The target is a xanthine dehydrogenase accessory factor from Microvirga: MSGALHHVEADWPAFGLNDDVRPALQAAVESGWDSVLVTLHTAIGGGPRGIGAQMVITRNAVSGYLSGGCVEADVTRHALAVLADGQPRRLIYGEGGPIDIRLPCGGRIELLAERIPAGDPALSALLRFSVERMPCVWISDGQRRFCLEVEDRGSPDEAVSAALAAVRRNAMRAGSRGDMLHRLYAPQQRFVVFGHDPTALAMAMLAGQVGMETFLVRPKGPMAPPPIPNILYIRERPADALARIGADPWTAVAVAMHQEEDDQEALVAALSSKAGYVGLLGSSRRLPRKLARLVEAGISPVDLKRLKAPIGLKIGGNSPWEIATGVIAEVIQASSELSVCRASVRSAAAA

The starting design is an 85-residue minibinder: SDRFSGYEFQLPASGKRMIIVVDREGNVLFVAVADSNNNVVEIVPYEDEETRQRLVAIMERYIDEVEDPEKKRIAERFLERLKRQ

Computed backbone of the complex, before any changes:
């Protein structure tokens, strides 16, 4: 051990906790650093797990993961070479790859490692779409790069148009055609909880831990925010809060206000918004009355399809953390990109 | 009391509950099905002919499980209304 970095315990794969590489790309742009983006675009002989997995390598940092630790050291070595010479690399692991590197389940994965200059127009577009909360598609052969809205139909490039059409037909996280890969980016999941008891706080904490942008709404609540890091605290009434947040199909709302009239107000606001998931914490004992009241307030029966009452997967626990676990699991399940629900089902205003 | 009413039907054979929401005239707006843990597992709104047929199929599947004669007659009346909607 000759330095502090060398006695840091590198055997712990903390890099794998960063599932979304866009923050690392943003940081590289802000620092003026070139980055190497590695995308897993093909998996053969195993399940599609890991397709669309990414790593970002800069001169000082490694973020993301590809296969849970099996290939990441070798990929980093290749990525540093890409960073130095700018030449894209196509990497194969498993069948047809390095003999001394095995995949746990067999099969084969194929990757593209590409250098992205800090000023790259496709990178700028990717980061802009992320801020604007617009789904977008990264399209690249390692030399040419594009980042376009999913619904873009104006590209004169036939390979680009084909990639976009493939994404619209089947919203898999990534794929390839010839030398062109595509990788779909969805807006960061948002989680909005209306409530202030321990279960509401546990839901907010867990949502933040799994990478959701998290809001806690307590109308007329105290000026001091809750003691939870990285949470946005809002004291406005439900409709105003959701409008300020900009609730969209990638927004999940949990209602846990405990008072029937407060729950009703929050449910009406959430179901009237574009939120893709709306859940109500608590007993379903008076569910027939609650449903009738929602329709009376102008919620269409079609919009009631977004309602989960009671909220959360039923996993047997009733403690705040156990309830929160079931809620966050259900939100993740509902928002899965691999469901390919043609977006129209997930868009607000589906009548 | 209000513009809309919710009716609940116990389904002992399946261990479920069927909830039918209707307007004042008894026109069916939607059906919800809750499991034995009172989790709503399905809501099917009346939107068009396809969803009307799904609603008819759900109600026909479950009405025979309703043991209370008065409730069964109520559910059958809603089913008849739904077929005419």
């Amino acid at each position: 051990m000759s330095g502090a970095l060398h006695h840091v315990e590198a055997d712990w794969p903390a890099f794998g906790l960063n599932d979304d590489v866009r923050p690392a790309l943003q940081a590289a742009v802000e620092s003026g650093w070139d980055s190497v983006l590695v995308t897993l675009h093909t998996a053969i002989g195993g399940g599609p797990r890991g397709i669309g997995a990414q790593m970002v390598i800069t001169r000082n940092a490694v973020s993301g993961y590809l296969s849970g630790g099996c290939v990441e050291a070798d990929v980093t070595r290749h990525a540093l070479a890409v960073l130095a010479d700018g030449q894209p690399r196509r990497l194969i692991y498993g069948e047809g790859g390095p003999i001394d590197i095995r995949l746990p389940c067999g099969g084969r994965i194929e990757l593209l490692a590409e250098r992205i200059p800090a000023g790259d127009p496709a990178l700028s577009a990717l980061l802009r779409f992320s801020v604007e909360r617009m789904p977008c598609v990264w399209i690249s052969d390692g030399q040419r790069r594009f980042c376009l809205e999913v619904e873009d139909r104006g590209s004169p490039d036939e390979a680009v148009s084909a990639a976009l059409a493939a994404v619209r037909r089947n919203a898999m996280r990534a794929g390839s055609r010839g030398d062109m890969l595509h990788r779909l980016y969805a807006p960061q999941q948002r989680f909005v909880v209306f409530g202030h008891d321990p279960t509401a706080l546990a839901m907010a904490m867990l949502a933040g831990q799994v990478g959701m942008e998290t809001f806690l709404v307590r109308p007329k609540g105290p000026m001091a925010p809750p003691p939870i890091p990285n949470i946005l605290y809002i004291r406005e009434r439900p409709a105003d809060a959701l409008a300020r947040i900009g609730a969209d199909p990638w927004t999940a709302v949990a209602v846990a206000m405990h008072q029937e009239e407060d729950d009703q107000e929050a449910l009406v606001a959430a179901l009237s918004s574009k939120a893709g998931y709306v859940g109500l914490l608590g007993s379903s004992r008076r569910l027939p009355r609650k449903l009738a009241r929602l329709v009376e307030a102008g919620i269409s029966p079609v919009d009631l399809k977004r309602l989960k009452a009671p909220i959360g997967l039923k996993i047997g626990g009733n403690s705040p953390w156990e309830i929160a676990t079931g809620v966050i699991a259900e939100v993740i399940q509902a928002s899965s990109e691999l469901s390919v629900c043609r977006a129209s089902v997930r868009s607000a205003a589906a009548a | 009391s209000d513009r809309f009413s919710g009716y609940e039907f116990q389904l002992p054979a399946s261990g479920k509950r069927m909830i039918i929401v209707v307007d004042r005239e008894g026109n069916v707006l939607f059906v919800a099905v809750a499991d034995s843990n009172n989790n709503v597992v399905e809501i099917v709104p009346y939107e068009d002919e396809e969803t009307r047929q799904r609603l008819v199929a759900i109600m026909e599947r479950y009405i025979d499980e309703v043991e209370d004669p008065e409730k069964k007659r109520i559910a059958e009346r809603f089913l008849e209304r739904l077929k005419r909607q």

The site spans target residues S284 to K314. Its helices offer nonpolar side chains (L287, P288, L291, A292, V295, P301, L304) among charged ones (R289, R293, E296, K305), and the loop that follows includes K308, A309 and P310. All structures and binding effects here are computed, not measured, and may be mistaken.

Round 1 makes R3T in a binder loop. The starting design cannot be placed reliably on the target, so R3 has no assignable contacts. Where R3T is made, predicted affinity slips. The variant has no dependable placement either, which leaves the loss unexplained.

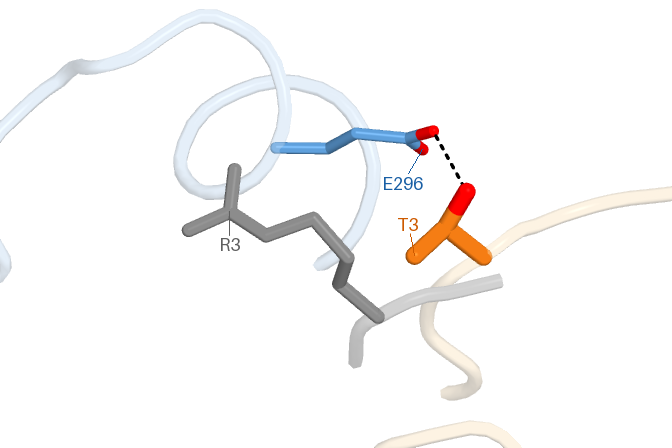
R3T near target E296, with the old side chain gray, the new one orange and target residues blue. In every panel, a dashed line is a polar contact in that particular model; the description keeps to bonds found in a majority of the models.

Round 2 makes F4V at the next loop position, whose partners are equally uncertain. F4V is predicted to be unfavorable for binding. Valine offers less nonpolar surface than phenylalanine, but without a reliable pose that reason is a guess.

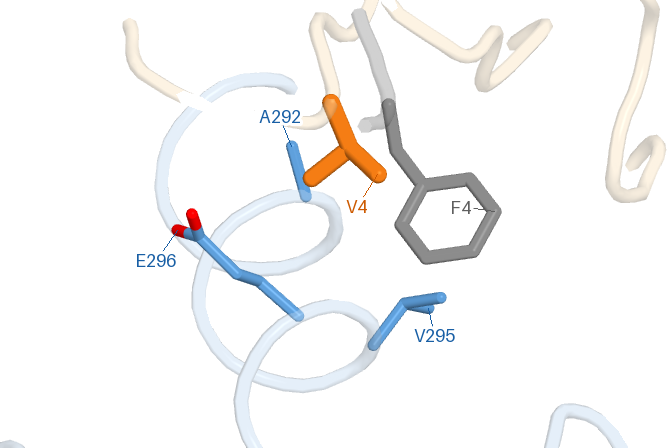
F4V with target A292, V295 and E296.

Round 3 lengthens a loop amide with N38Q, again with no old contacts to consult. N38Q leaves the modelled hold on the target about as it was. Q38 lies against target S284 and P310, but this brings no clear advantage, and N38 stays.

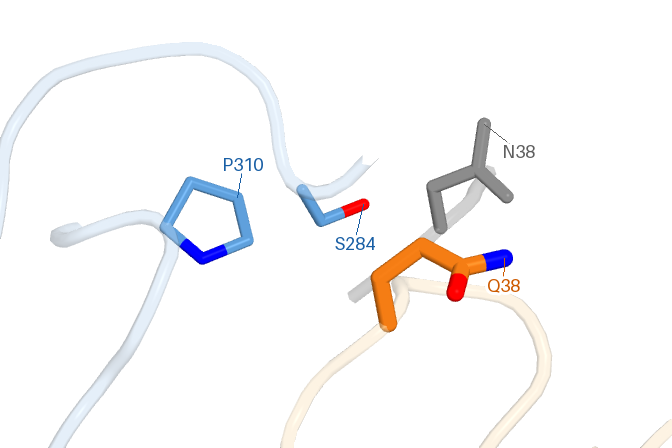
N38Q with target S284 and P310.

Round 4 replaces the same asparagine with an aromatic ring, N38F. Swapping it in is expected to give a weaker binder. No trustworthy pose emerges. Since glutamine is tolerated, this position may prefer a polar side chain.

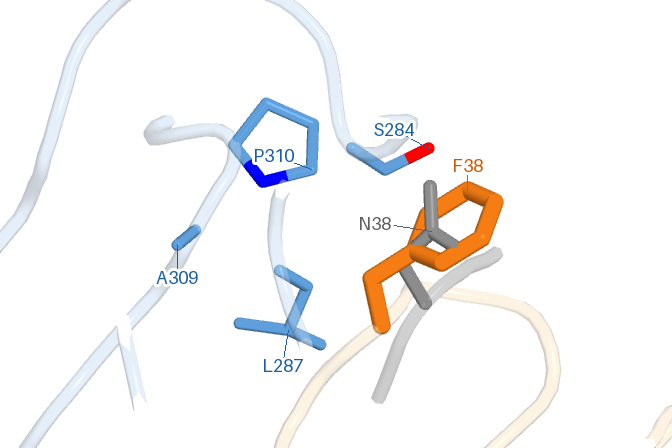
N38F with target S284, L287, A309 and P310, the old binder overlaid on the new pose.

Round 5 makes I43A, trimming a residue in the binder's fourth strand whose contacts are undefined. With this mutation, computed affinity climbs. A43 rests against target P301 and K305, and its small methyl group probably lets the strand approach them. The I43A variant becomes the running best.

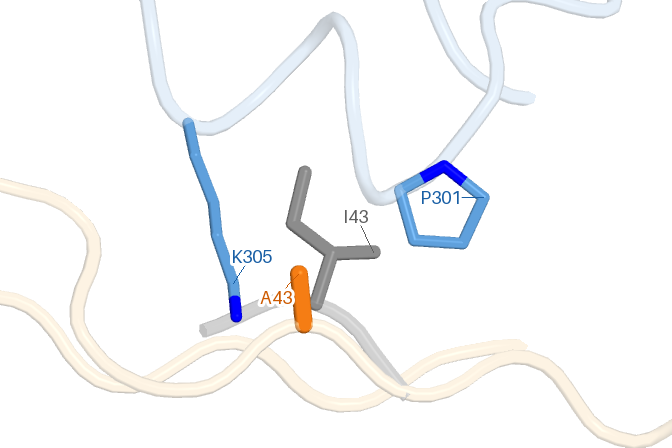
I43A with target P301 and K305, the old binder overlaid on the new pose.

Round 6 makes R3N. In the running best, R3 lies against target E296 and forms a salt bridge with it. R3N is predicted to be roughly neutral for binding. The binder sits differently, with N3 hydrogen bonding to the backbone of target A309, so one arrangement may simply substitute for another. R3 stays.

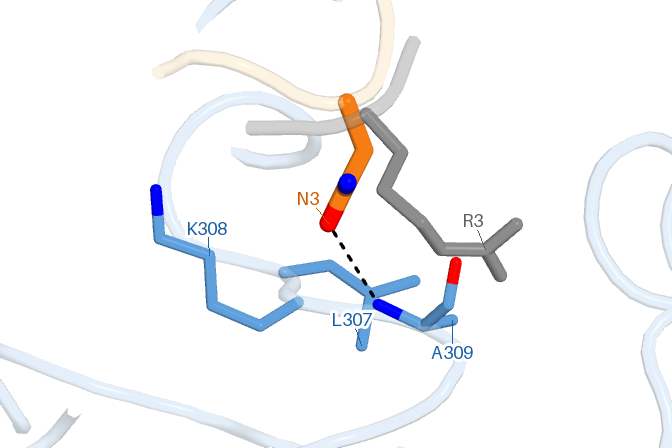
R3N with target L307, K308 and A309, the old binder overlaid on the new pose.

Round 7 makes A43L, enlarging the alanine that meets target P301 and K305. A43L leaves the modelled hold far looser than that of the running best. The binder no longer docks reliably. Both leucine and isoleucine fare worse than alanine, which suggests there is little room here.

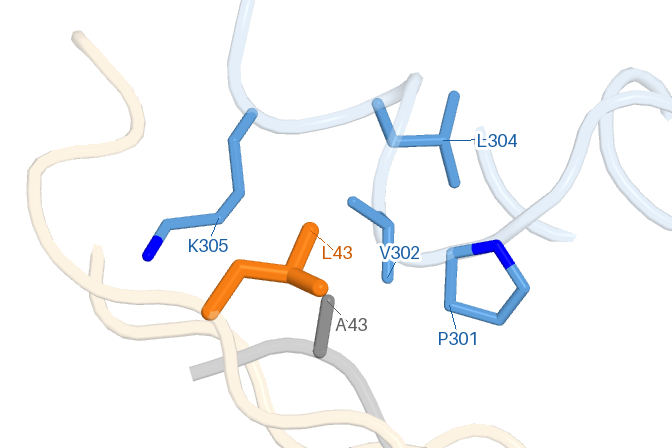
A43L with target P301, V302, L304 and K305.

Round 8 makes A34I in the third strand, where alanine has no persistent target contact. Swapping in A34I is expected to give a much stronger binder. I34 only grazes target L287 and A309. Elsewhere, binder N38 gains a hydrogen bond to the backbone of target P310, while binder F30 loses contact with target P301. Such light touches hardly explain so large a gain; the β-branched isoleucine may also steady its strand and position the following loop. A34I joins I43A in the running best.

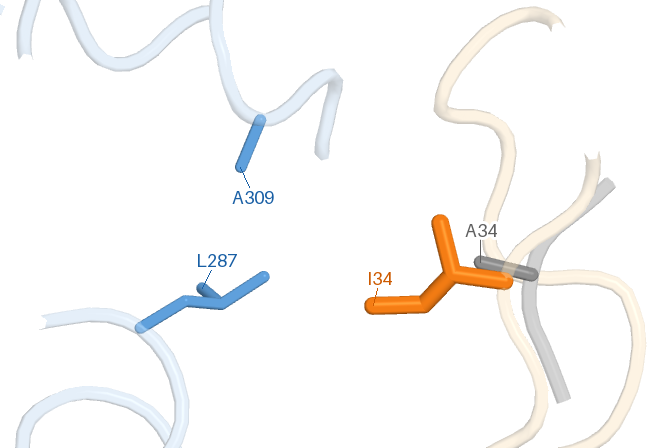
A34I with target L287 and A309.

Round 9 makes R17I in the second strand, where arginine hydrogen bonds to the backbone of target A309. Where R17I is made, predicted affinity falls steeply. I17 finds no lasting partner, and the binder shifts position. A long polar side chain may suit this spot, though the hydrogen bond itself need not be the cause.

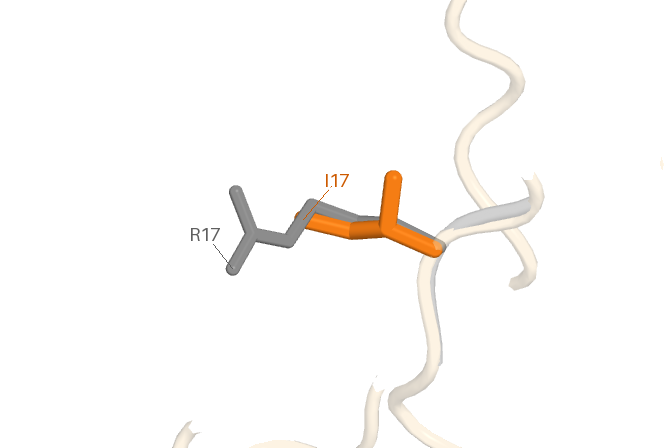
R17I, the old binder overlaid on the new pose, with no target residue near enough to draw.

Round 10 makes E8Y in the first strand, where glutamate leans on target P288. E8Y is computed to be strongly unfavorable for binding. Y8 keeps that contact and adds target S284, while binder R17 loses its hydrogen bond to target A309. The bulky ring may disturb its neighbors, so touching more of the target need not help.

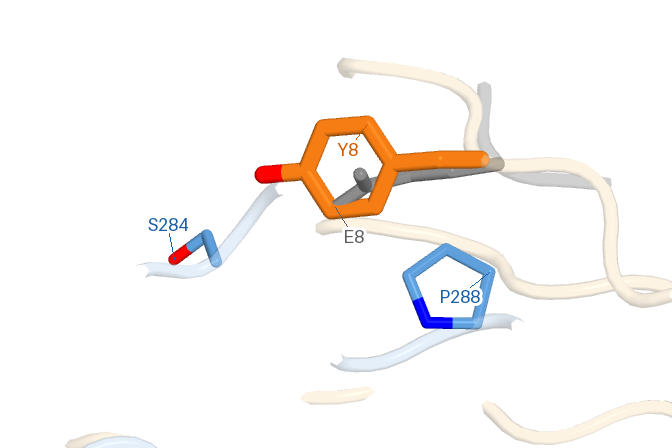
E8Y with target S284 and P288.

Round 11 pairs two loop mutations, D2F and S36Y. D2 forms salt bridges with target R289 and R293, though it lies near the like-charged E296, and S36 makes a backbone hydrogen bond with target K314. The pair leaves the predicted hold far looser. In an altered pose, F2 meets target K305 and Y36 has no steady partner. Lost polar interactions are a plausible cause, but neither mutation can be singled out.

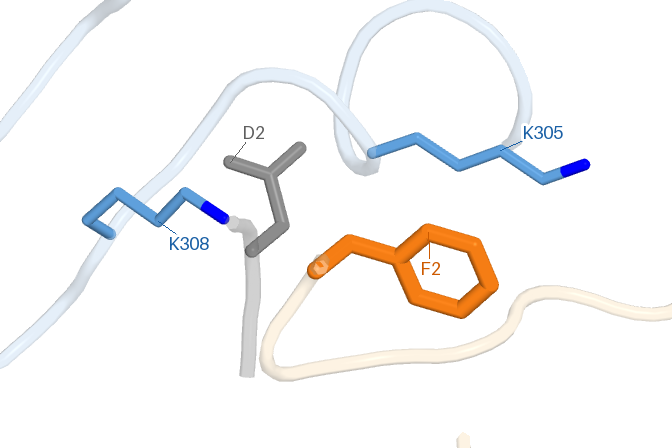
D2F with target K305 and K308, the old binder overlaid on the new pose.

Round 12 combines D2E, which lengthens that salt-bridging side chain, with I19S in the second strand. I19 sits against target L287, P288 and L291. Swapping in both is expected to give a much weaker binder. No reliable placement remains. D2E preserves the charge, so losing the nonpolar isoleucine is the likelier cause, although the two are not tested apart.

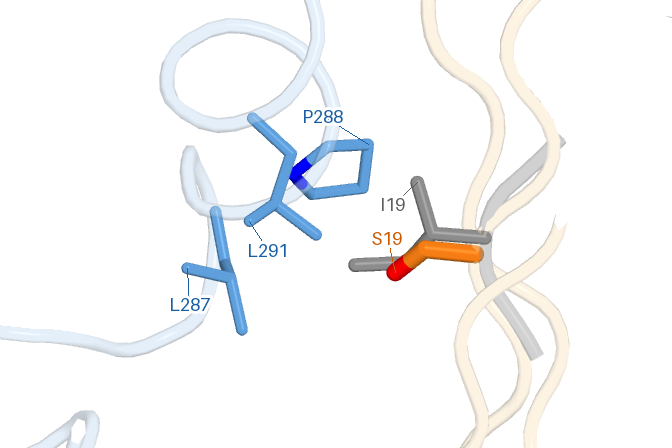
I19S with target L287, P288 and L291.

Round 13 makes V21Y, also in the second strand, where valine contacts target A292. With V21Y, modelled affinity drops sharply. The binder repositions, and Y21 lies against target L304. The space opposite A292 is probably too tight for a tyrosine ring.

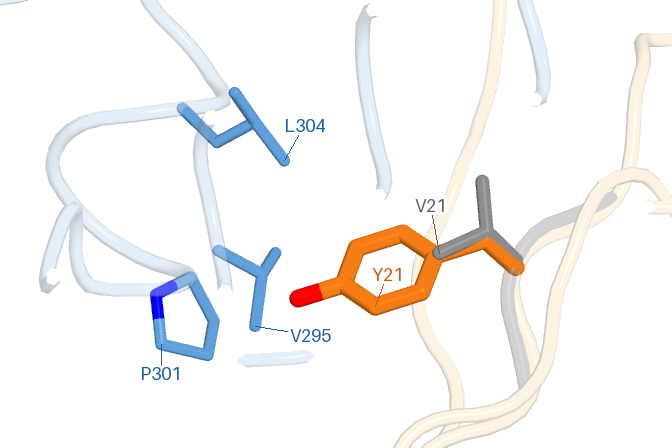
V21Y with target V295, P301 and L304, the old binder overlaid on the new pose.

Round 14 combines G6Y and V40I. G6, in the first strand, brushes target P288 and A292, while loop residue V40 nestles against target L304 and K305. The combination is predicted to be highly unfavorable for binding. The pose becomes uncertain. A ring in place of glycine could collide with the target helix, but a cost from V40I cannot be excluded.

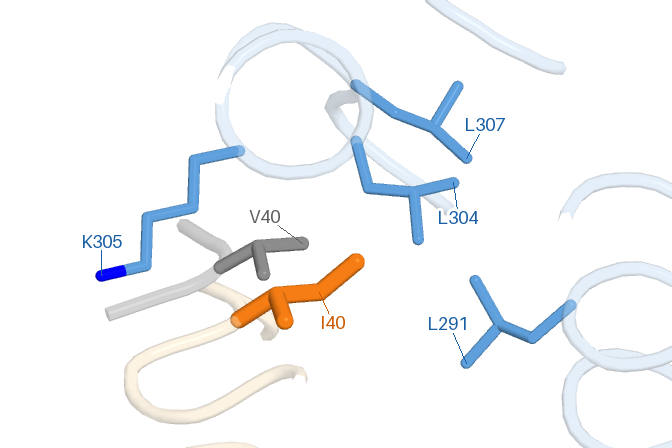
V40I with target L291, L304, K305 and L307.

Round 15 combines V40M and P45R. V40 touches target L304 and K305, and P45, in the fourth strand, touches target P301. Together they leave the computed hold tighter than that of the running best. M40 keeps valine's partners and also reaches target L291, while R45 stays on P301. Binder F30 gains contacts with target L291 and P301. Along the target loop, binder R17 loses its hydrogen bond to A309, and binder N38 and N39 lose their packing against P310 and K308 respectively. Flexible methionine may fill the nonpolar patch better, and removing proline may regularize the strand, but the credit cannot be divided. Both mutations are kept.

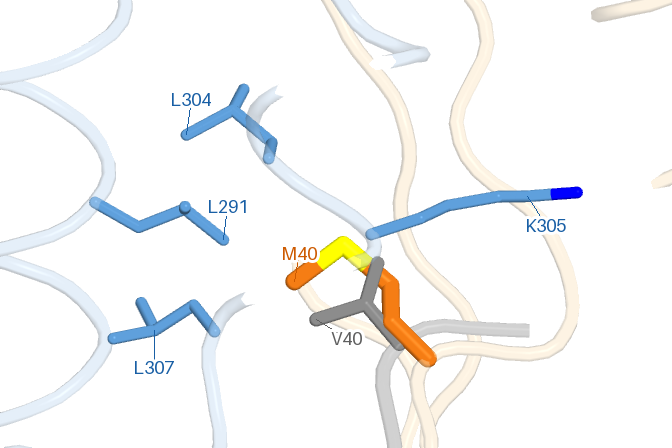
V40M with target L291, L304, K305 and L307.

The best design overall carries A34I, V40M, I43A and P45R. Its interface is modelled with confidence, and it is predicted to bind far better than the start.

Its sequence is: SDRFSGYEFQLPASGKRMIIVVDREGNVLFVAVIDSNNNMVEAVRYEDEETRQRLVAIMERYIDEVEDPEKKRIAERFLERLKRQ

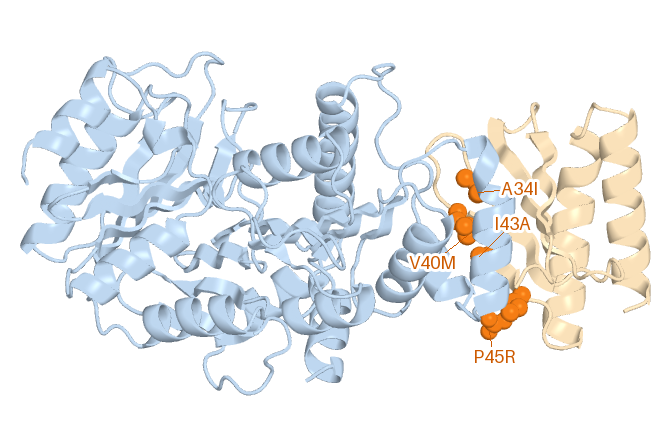
The final complex, with the target pale blue, the binder pale orange and side chains that differ from the start as orange spheres.

Against this target, the predictions favor a closely fitted nonpolar face. Binder I19 covers target L287, P288 and L291, and a compact V21 meets A292 and V295. Binder F4 lies on target V295 and E296, while F30 and M40 share L291 and L304. Position 43 does best small, and position 34 prefers isoleucine to alanine despite little direct contact. M40 and R45 are supported only as a pair.

Around that face, the predictions favor polar partners. Binder D2 and R3 form salt bridges with target R289 and E296, although asparagine is tolerated at position 3. The binder loop from S36 to N39 hydrogen bonds to target K308, P310 and K314. E8 and R17 are best retained, even though the final design does without the R17 hydrogen bond.

The predictions disfavor bulk at binder positions 21 and 43, aromatic rings at 8 and 38, and the mutations R3T, F4V and R17I. Aromatic residues at 2, 6 and 36 and serine at 19 are also suspect, though that evidence comes only from paired mutations.